The target is a DUF306 domain-containing protein from Corynebacterium.

Target sequence: MKRALLLAPVMLLAACSSPQQWHVVGVYTDPEAPVARNTGGASVTFSGSSFSGTTGCAEVSGEFEGDDTVRLHDVTVGDPGDCAGWGRHIHDQLVPLLHDDTEFTVTRPTDTDLVLTLLSDAVDAPAVKLRTW

Starting binder sequence: SEEEKDEIYDLIVEKFGLEYDEDELPDSSSPEIKLMFKLLNALERMDVVDYPVSEEQLESFRRILAADSIEEAIEIYREYRIKFKAKELAERAA

The two are predicted to dock like this:
Amino acid sequence: MKRALLLAPVMLLAACSSPQQWHVVGVYTDPEAPVARNTGGASVTFSGSSFSGTTGCAEVSGEFEGDDTVRLHDVTVGDPGDCAGWGRHIHDQLVPLLHDDTEFTVTRPTDTDLVLTLLSDAVDAPAVKLRTW
Amino acid sequence: SEEEKDEIYDLIVEKFGLEYDEDELPDSSSPEIKLMFKLLNALERMDVVDYPVSEEQLESFRRILAADSIEEAIEIYREYRIKFKAKELAERAA
């Protein structure tokens, strides 16, 4: 027995949902680097177990698995070209984290904030803060 | 406390000057600028990764900012970081 699809037309009319875009709002990988006040538009969108976005300079995409700890695979980072300034600064800090088998601990301080912390024995493990709106 | 953290943020910016331009990437080659960023990164990271914020950490920032020279400030910072990391690892092992 197939369920009735009567509600689908009404839900489509009311639905505004789309994959949330998460903006990089903090990068804490190099303690001597300038604290970013402008992340150069770095962002990511999640779709199922896939992610795609930008470092601010280059396109990035890949797959992930897990929930409270995620591991990346099939990661691709494009060519940043002649990118400079804050965007290049953020790109250069993100790239070391954007490779196959990178693992993050995921923390959700609020419904609209994510923190990805490199899974590491180091007390000063690199971290990235994301925010959606 | 959030008030103490905000006060320390303002002291860091005041002590090292407001060379942090949101529109331009600052030159980070000088020891003073590097220490400023170490302090700002550590302070912001406390809200994100290394919480709860401890009064001991805030007091250490105050001692660093009260130093008479950049060389002394760097030494105090290094000593505190070594002690903090050692204490953190010991507490995790317990």

All structures and binding effects described here were predicted by computer, and none should be taken as an experimental finding.

## Candidate 1: Glu24Leu

Predicted affinity for the Glu24Leu variant stayed about the same. Glu24 sat in a binder loop and only grazed the target's Trp86, and leucine came no closer. A hydrophobic side chain probably had little to offer with so little surface in reach. The starting design remained the baseline.

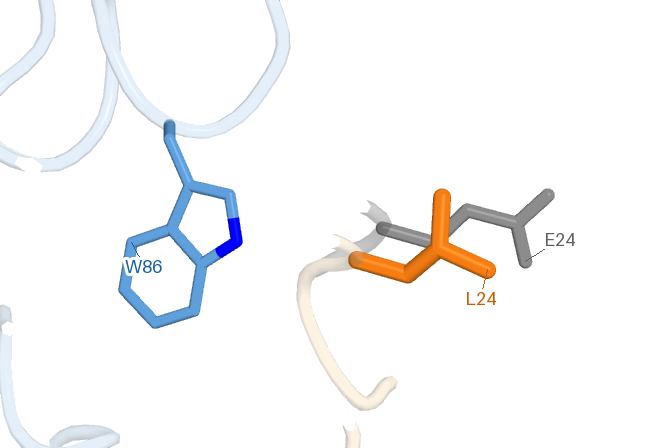
Glu24Leu beside the target's Trp86, with the old side chain in gray, the new one in orange and target residues in blue. The close-ups each come from a single predicted structure, whose polar contacts are dashed; some don't hold up in repeat predictions, and the text doesn't count them.

## Candidate 2: Ser28Asn + Glu88Asp

When introduced into the binder, Ser28Asn + Glu88Asp had no real effect on predicted binding. In the loop, serine had hardly reached the target's Glu32, whereas asparagine hydrogen-bonded to its backbone and rested on Pro34. In helix 4, Asp88 lay against the target's Val123 as glutamate had. The added contacts brought no net gain, and neither substitution was kept.

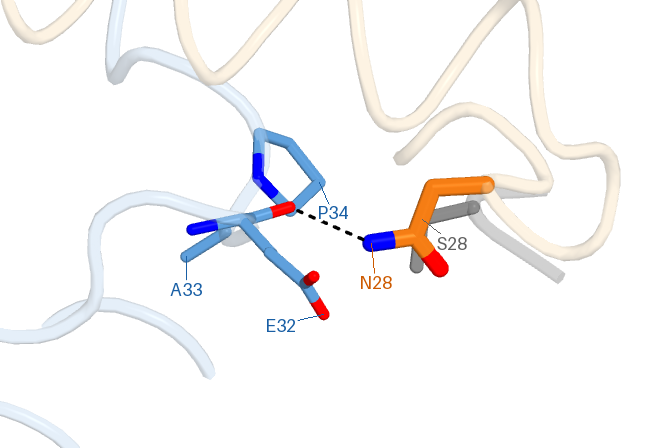
Ser28Asn with the target's Glu32, Ala33 and Pro34.

## Candidate 3: Asn41Trp

With Asn41Trp, the binder was predicted to grip the target better. Asn41, in helix 2, had hydrogen-bonded to the backbone of the target's Pro31 and Ala33. Tryptophan gave up those bonds but spread across the target's Tyr28, Asp30, Pro31, Val35 and Asp124. Its broad ring system likely filled space that asparagine had left open between separate stretches of the target chain. This became the baseline.

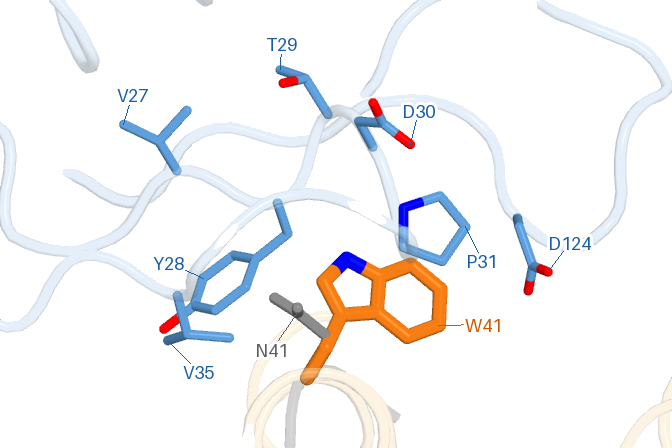
Asn41Trp among target residues including Tyr28, Asp30, Pro31, Val35 and Asp124.

## Candidate 4: Leu25Lys + Arg81Lys

Here's what Leu25Lys + Arg81Lys did: it sharply lowered predicted affinity, leaving no reliable bound structure. The binder's loop residue Leu25 had nestled against the target's Gly85, Trp86 and His89, while Arg81 in helix 4 had formed a salt bridge with the target's Asp124. A charge may have suited the aromatic patch poorly, or lysine may have been a poor stand-in for arginine's forked tip. The effects could not be separated, and both substitutions were dropped.

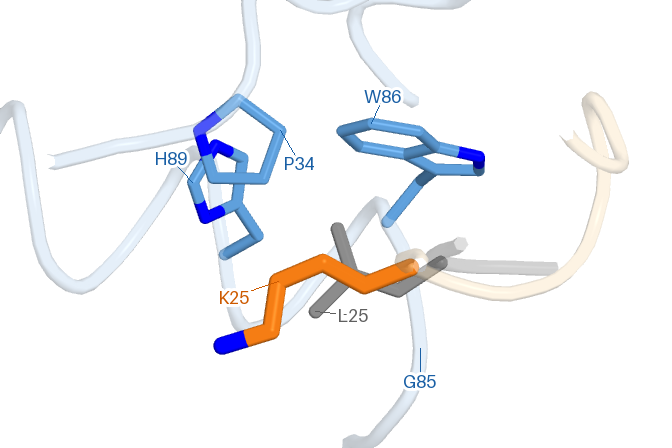
Leu25Lys with the target's Pro34, Gly85, Trp86 and His89.

## Candidate 5: Phe37Ser + Arg45Phe

The modelled interface after Phe37Ser + Arg45Phe was plausibly less stable. In helix 2, Ser37 still touched the target's Pro34 and Val35 and added a hydrogen bond to the Val35 backbone. Arg45 had leaned on the target's Asp124 and bonded to the Ala125 backbone, but phenylalanine met Val115 instead. The binder shifted, and its Tyr20, Asp21 and Glu24 lost contact with the target's Trp86. That displacement may explain the decline, and the baseline stood.

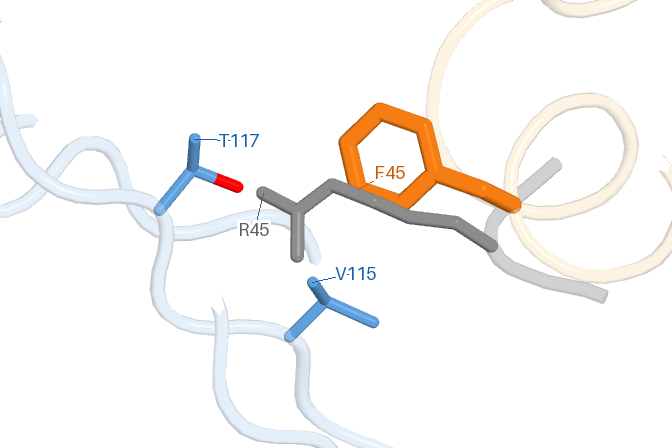
Arg45Phe near the target's Val115 and Thr117, with the old binder overlaid on the new pose.

## Candidate 6: Leu40Asp + Arg45Tyr

Predicted affinity for the Leu40Asp + Arg45Tyr variant went up substantially. In helix 2, Leu40 had only brushed the target's Val35, whereas aspartate settled against it and formed a salt bridge with Arg37. Tyr45 preserved arginine's hydrogen bond to the target's Ala125 backbone and fitted against Tyr28, Asp124 and Ala125, combining a flat ring with a polar tip. The binder's Tyr51 also gained a bond to the target's Pro109 backbone. Either substitution could have driven the gain, and both entered the baseline.

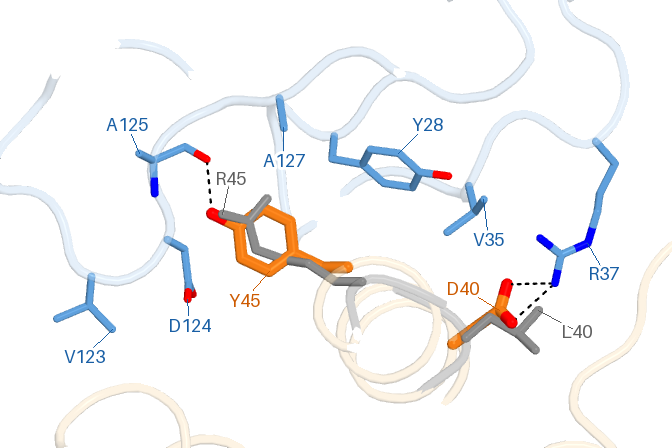
Arg45Tyr and Leu40Asp with target residues including Tyr28, Val35, Arg37, Asp124 and Ala125.

## Candidate 7: Trp41Phe + Arg78Lys

Once in the binder, Trp41Phe + Arg78Lys severely impaired predicted binding. In this baseline, Trp41 hydrogen-bonded to the target's Asp30 backbone. Phenylalanine, smaller and without a ring NH, kept much of the packing but lost that bond and the contact with the target's Asp124. In helix 4, Lys78 failed to maintain arginine's salt bridge to the same aspartate. Both seemingly conservative substitutions thus removed specific interactions, and neither was kept.

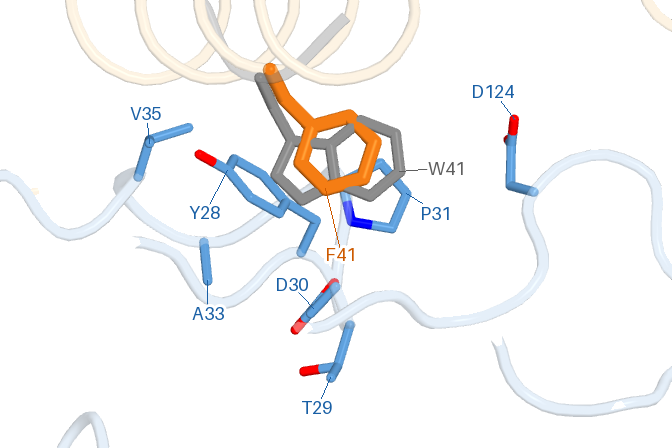
Trp41Phe among target residues including Tyr28, Asp30, Pro31, Val35 and Asp124.

## Candidate 8: Asp40Asn

With Asp40Asn, the binder was expected to hold the target about as well as before. The neutral amide replaced the salt bridge to the target's Arg37 with a hydrogen bond and lost the packing against Val35. A negative charge at binder position 40 therefore seemed dispensable. The baseline retained aspartate.

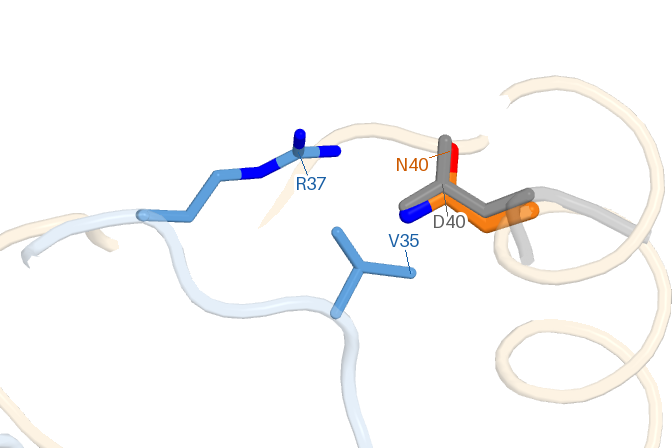
Asp40Asn beside the target's Val35 and Arg37.

## Candidate 9: Lys85Leu

Lys85Leu lowered the binder's predicted affinity. From helix 4, lysine had stretched along the target's Asp121, Ala122 and Val123 and hydrogen-bonded to the backbone of Ser120 and Ala122. Leucine touched only Val123, and hydrogen bonds from the binder's Trp41, Glu44 and Tyr51 also disappeared. This target loop appeared to favor a long side chain ending in a hydrogen-bond donor, and lysine stayed.

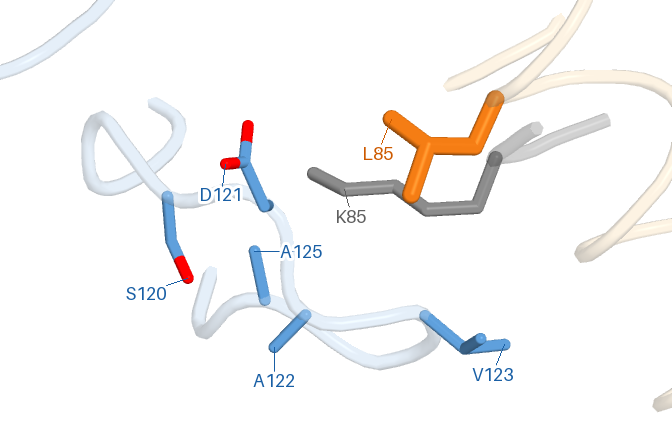
Lys85Leu with the target's Ser120, Asp121, Ala122, Val123 and Ala125.

## Candidate 10: Glu24Ile + Glu44Phe

After Glu24Ile + Glu44Phe, the computed interface was plausibly less stable. Ile24 remained at the fringe of the target's Trp86. In helix 2, Phe44 still lay against the target's Tyr28 but lacked glutamate's hydrogen bond to it and its salt bridge to Arg37. The binder's Trp41 also lost hold of the target's Asp30. Since position 24 had tolerated leucine, Phe44 was the likelier cause, perhaps by unsettling its aromatic neighbors. The pair was discarded.

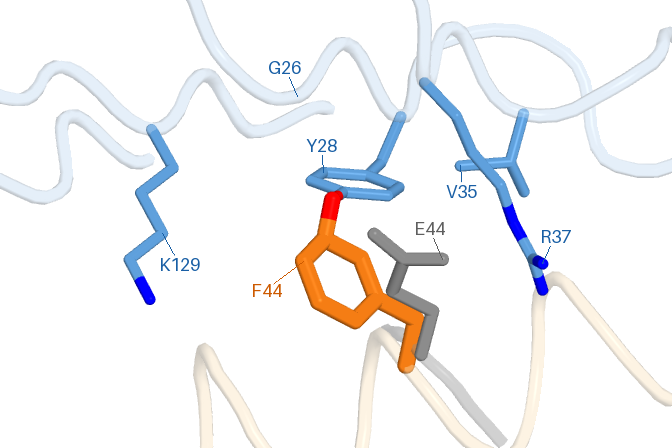
Glu44Phe with target residues including Tyr28, Val35, Arg37 and Lys129.

## Candidate 11: Tyr20Asp + Tyr45Phe

Predicted affinity for the Tyr20Asp + Tyr45Phe variant went down. The binder's loop residue Tyr20 had bonded to the target's Val35 backbone and lain against Arg37 and Trp86, while the short aspartate made no lasting contact. Phe45, lacking tyrosine's hydroxyl, lost the bond to the target's Ala125 backbone along with the packing on Tyr28. Either loss could have mattered, and both tyrosines stayed.

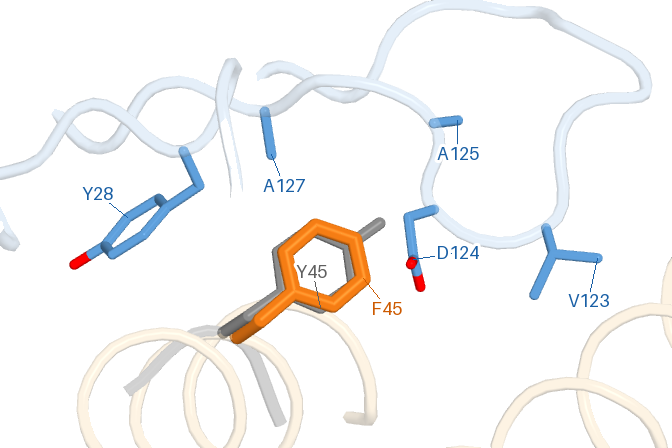
Tyr45Phe with the target's Tyr28, Val123, Asp124, Ala125 and Ala127.

## Candidate 12: Glu44Arg + Tyr77Thr

Introducing Glu44Arg + Tyr77Thr improved predicted binding. Arg44 lay along the target's Tyr28, Val35 and Arg37, trading a salt bridge for an uncomfortably close positive charge. In helix 4, Thr77 gave up tyrosine's hydrogen bond and packing with the target's Asp124. Meanwhile the binder's Arg81 moved snugly against Asp124, its Arg78 lost the salt bridge there, and its Leu18 gained a backbone hydrogen bond to the target's Arg37. These mixed changes did not clearly explain the gain. Both substitutions joined the baseline.

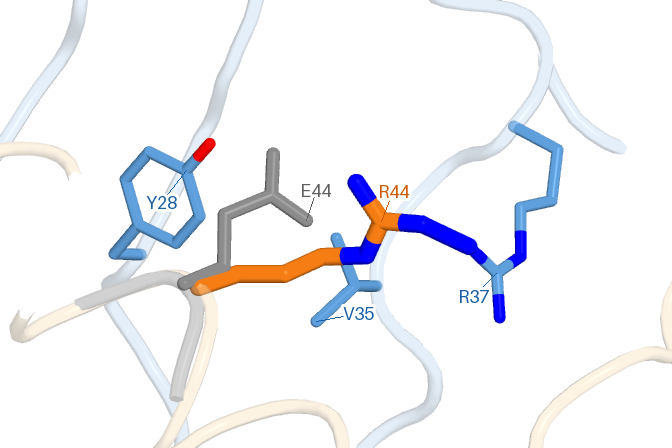
Glu44Arg beside the target's Tyr28, Val35 and Arg37.

## Candidate 13: Arg44Glu

With Arg44Glu, the binder's predicted grip was about the same. Glutamate recovered its hydrogen bond to the target's Tyr28 and its salt bridge to Arg37, while the binder's Leu18 lost its backbone bond. This reversal left Thr77 in place, suggesting that Tyr77Thr had supplied the previous gain, possibly by making room around the target's Asp124. The baseline kept Arg44.

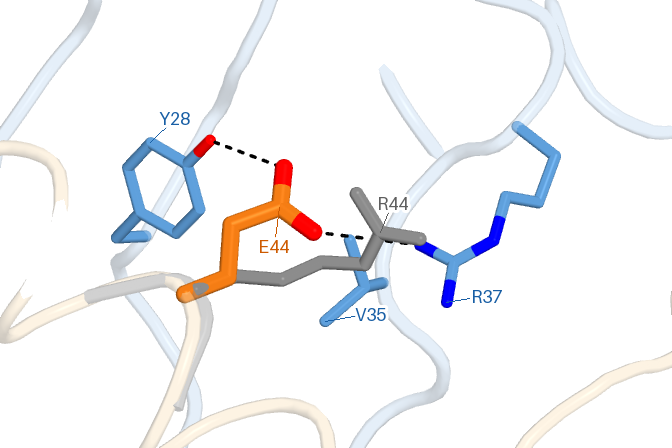
Arg44Glu beside the target's Tyr28, Val35 and Arg37.

## Candidate 14: Leu25Phe + Tyr45Ala

Here's what Leu25Phe + Tyr45Ala did to predicted affinity: it lowered it greatly. The binder's Phe25 kept leucine's contacts with the target's Trp86 and His89 and extended to Pro34 and Gly85. Ala45, however, could not reach the target's Tyr28, Asp124 or Ala125, and the binder's Trp41 lost its hydrogen bond to Asp30. The gap left at position 45 was the more obvious suspect, though Phe25 was never tested alone. Neither was carried forward.

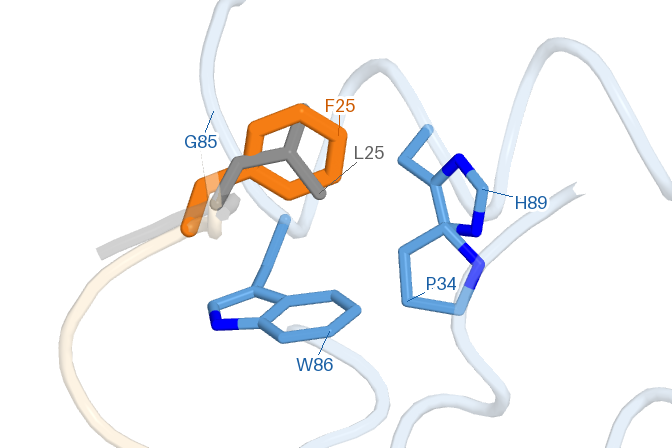
Leu25Phe with the target's Pro34, Gly85, Trp86 and His89.

## Candidate 15: Phe37Met + Asp40Tyr

The modelled interface after Phe37Met + Asp40Tyr was plausibly as stable as before. Methionine covered the target's Ala33 and Pro34 as phenylalanine had, suggesting that this nonpolar patch did not require a ring. Tyr40 exchanged the salt bridge for packing against the target's Val35 and Arg37, and the binder's Glu22 paired with that arginine instead. The baseline was unchanged.

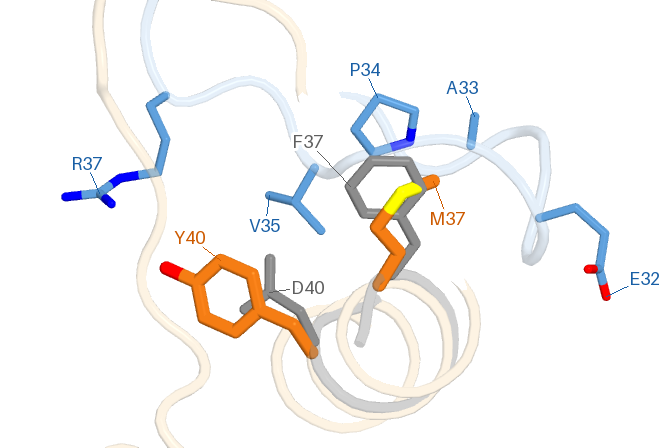
Phe37Met and Asp40Tyr with the target's Glu32, Ala33, Pro34, Val35 and Arg37.

## Candidate 16: Asp40Ser + Lys85Leu

Predicted affinity for the Asp40Ser + Lys85Leu variant fell steeply. Ser40 touched the target's Val35 but no longer engaged Arg37, and Leu85 again lost the bonds to the target's Ser120 and Ala122. The binder shifted, and its Leu18 and Tyr20 also let go of the target's Arg37. Lys85Leu alone had cost less on an earlier baseline, so weakening both regions together may have compounded the damage. Both substitutions were dropped.

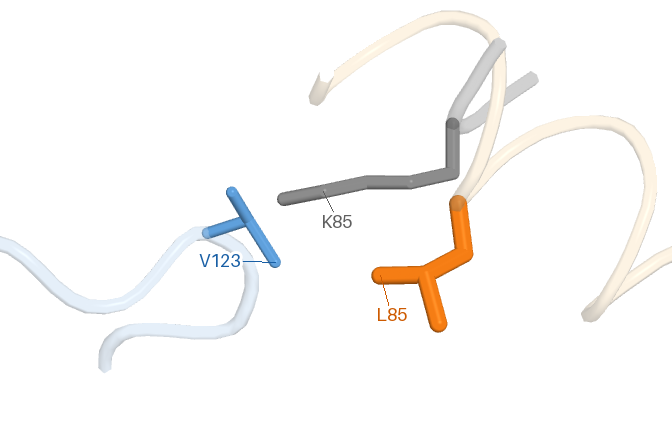
Lys85Leu near the target's Val123, with the old binder overlaid on the new pose.

## Candidate 17: Arg81Gln

When introduced into the binder, Arg81Gln impaired predicted binding. Arginine had pressed against the target's Asp124 and formed a salt bridge with it. Glutamine, shorter and uncharged, only skimmed the target's Val123 and Asp124. With no other contact changes evident, the loss of this charge pair and its packing was the likely cause. Arg81 stayed.

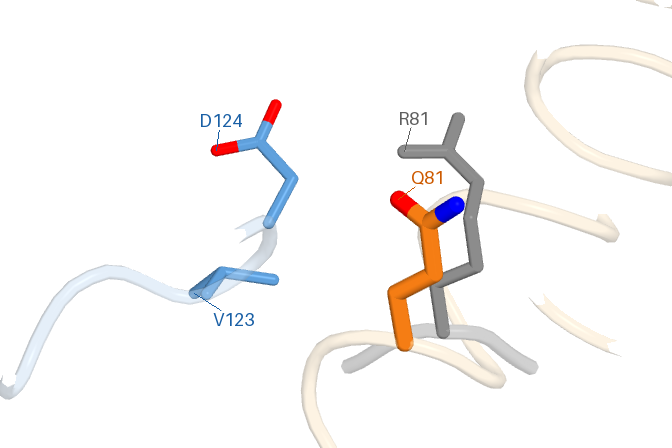
Arg81Gln beside the target's Val123 and Asp124.

## Candidate 18: Tyr51Glu

With Tyr51Glu, the binder was predicted to grip the target far worse. Tyr51, in the loop after helix 2, had rested on the target's Pro109 and hydrogen-bonded to its backbone. Glutamate still touched the proline, but a carboxylate offers neither an aromatic face nor a donor for a backbone carbonyl. The binder's Leu18 and Tyr20 also lost contact with the target's Arg37, and its Lys38 no longer packed against Glu32, hinting at wider loosening. Tyrosine was retained.

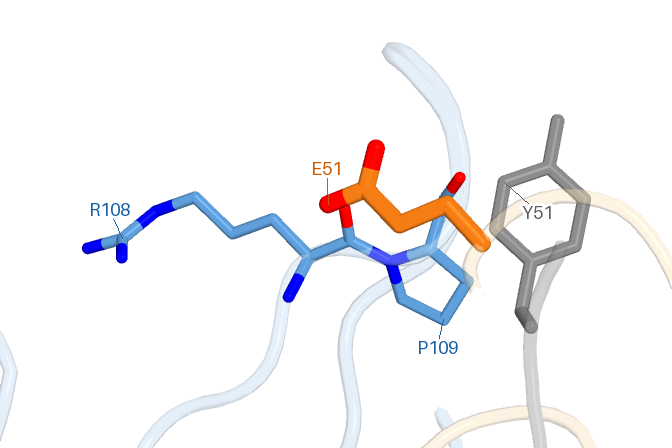
Tyr51Glu near the target's Arg108 and Pro109, with the old binder overlaid on the new pose.

## The best design

Candidate 12 was the best overall, carrying Leu40Asp + Asn41Trp + Glu44Arg + Arg45Tyr + Tyr77Thr. It was predicted to bind far better than the starting design, with a confidently modelled interface.

Final binder sequence: SEEEKDEIYDLIVEKFGLEYDEDELPDSSSPEIKLMFKLDWALRYMDVVDYPVSEEQLESFRRILAADSIEEAIEITREYRIKFKAKELAERAA

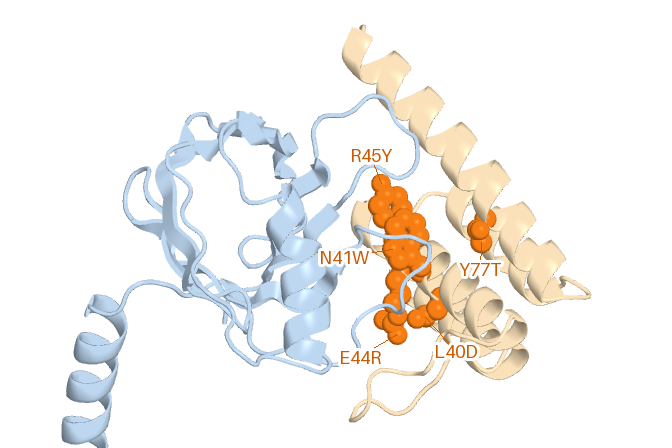
The whole final complex, with the target in pale blue, the binder in pale orange and side chains that differ from the start as orange spheres.

## What this target wants from a binder

The predictions favored large aromatic side chains that could also donate a hydrogen bond to the target's backbone. The binder's Trp41 spanned the target's Tyr28, Pro31, Val35 and Asp124 while bonding to Asp30. Its Tyr45 engaged Ala125, and its Tyr51 held Pro109. Tyr20 played a similar part at the target's Val35 and Trp86, next to the binder's nonpolar Leu25, though the evidence for those two came only from paired substitutions.

On helix 4, they favored long, positive side chains: Arg81 facing the target's Asp124, and Lys85 reaching the backbone of Ser120 and Ala122. Threonine appeared preferable to tyrosine at binder position 77, despite making no steady contact.

Other binder positions looked more forgiving. Position 24 accepted leucine, 44 took either glutamate or arginine, and 40 took aspartate or asparagine, or tyrosine alongside Met37, each of which still engaged the target's Arg37.

The predictions argued against shortening or neutralizing the binder's Arg81 and Lys85, and against an acid at position 51. Phenylalanine at 41, 44 or 45 and alanine at 45 appeared only in paired substitutions that fared worse, so they also warrant caution. Across this interface, the favored side chains usually combined close packing with a well-placed polar group.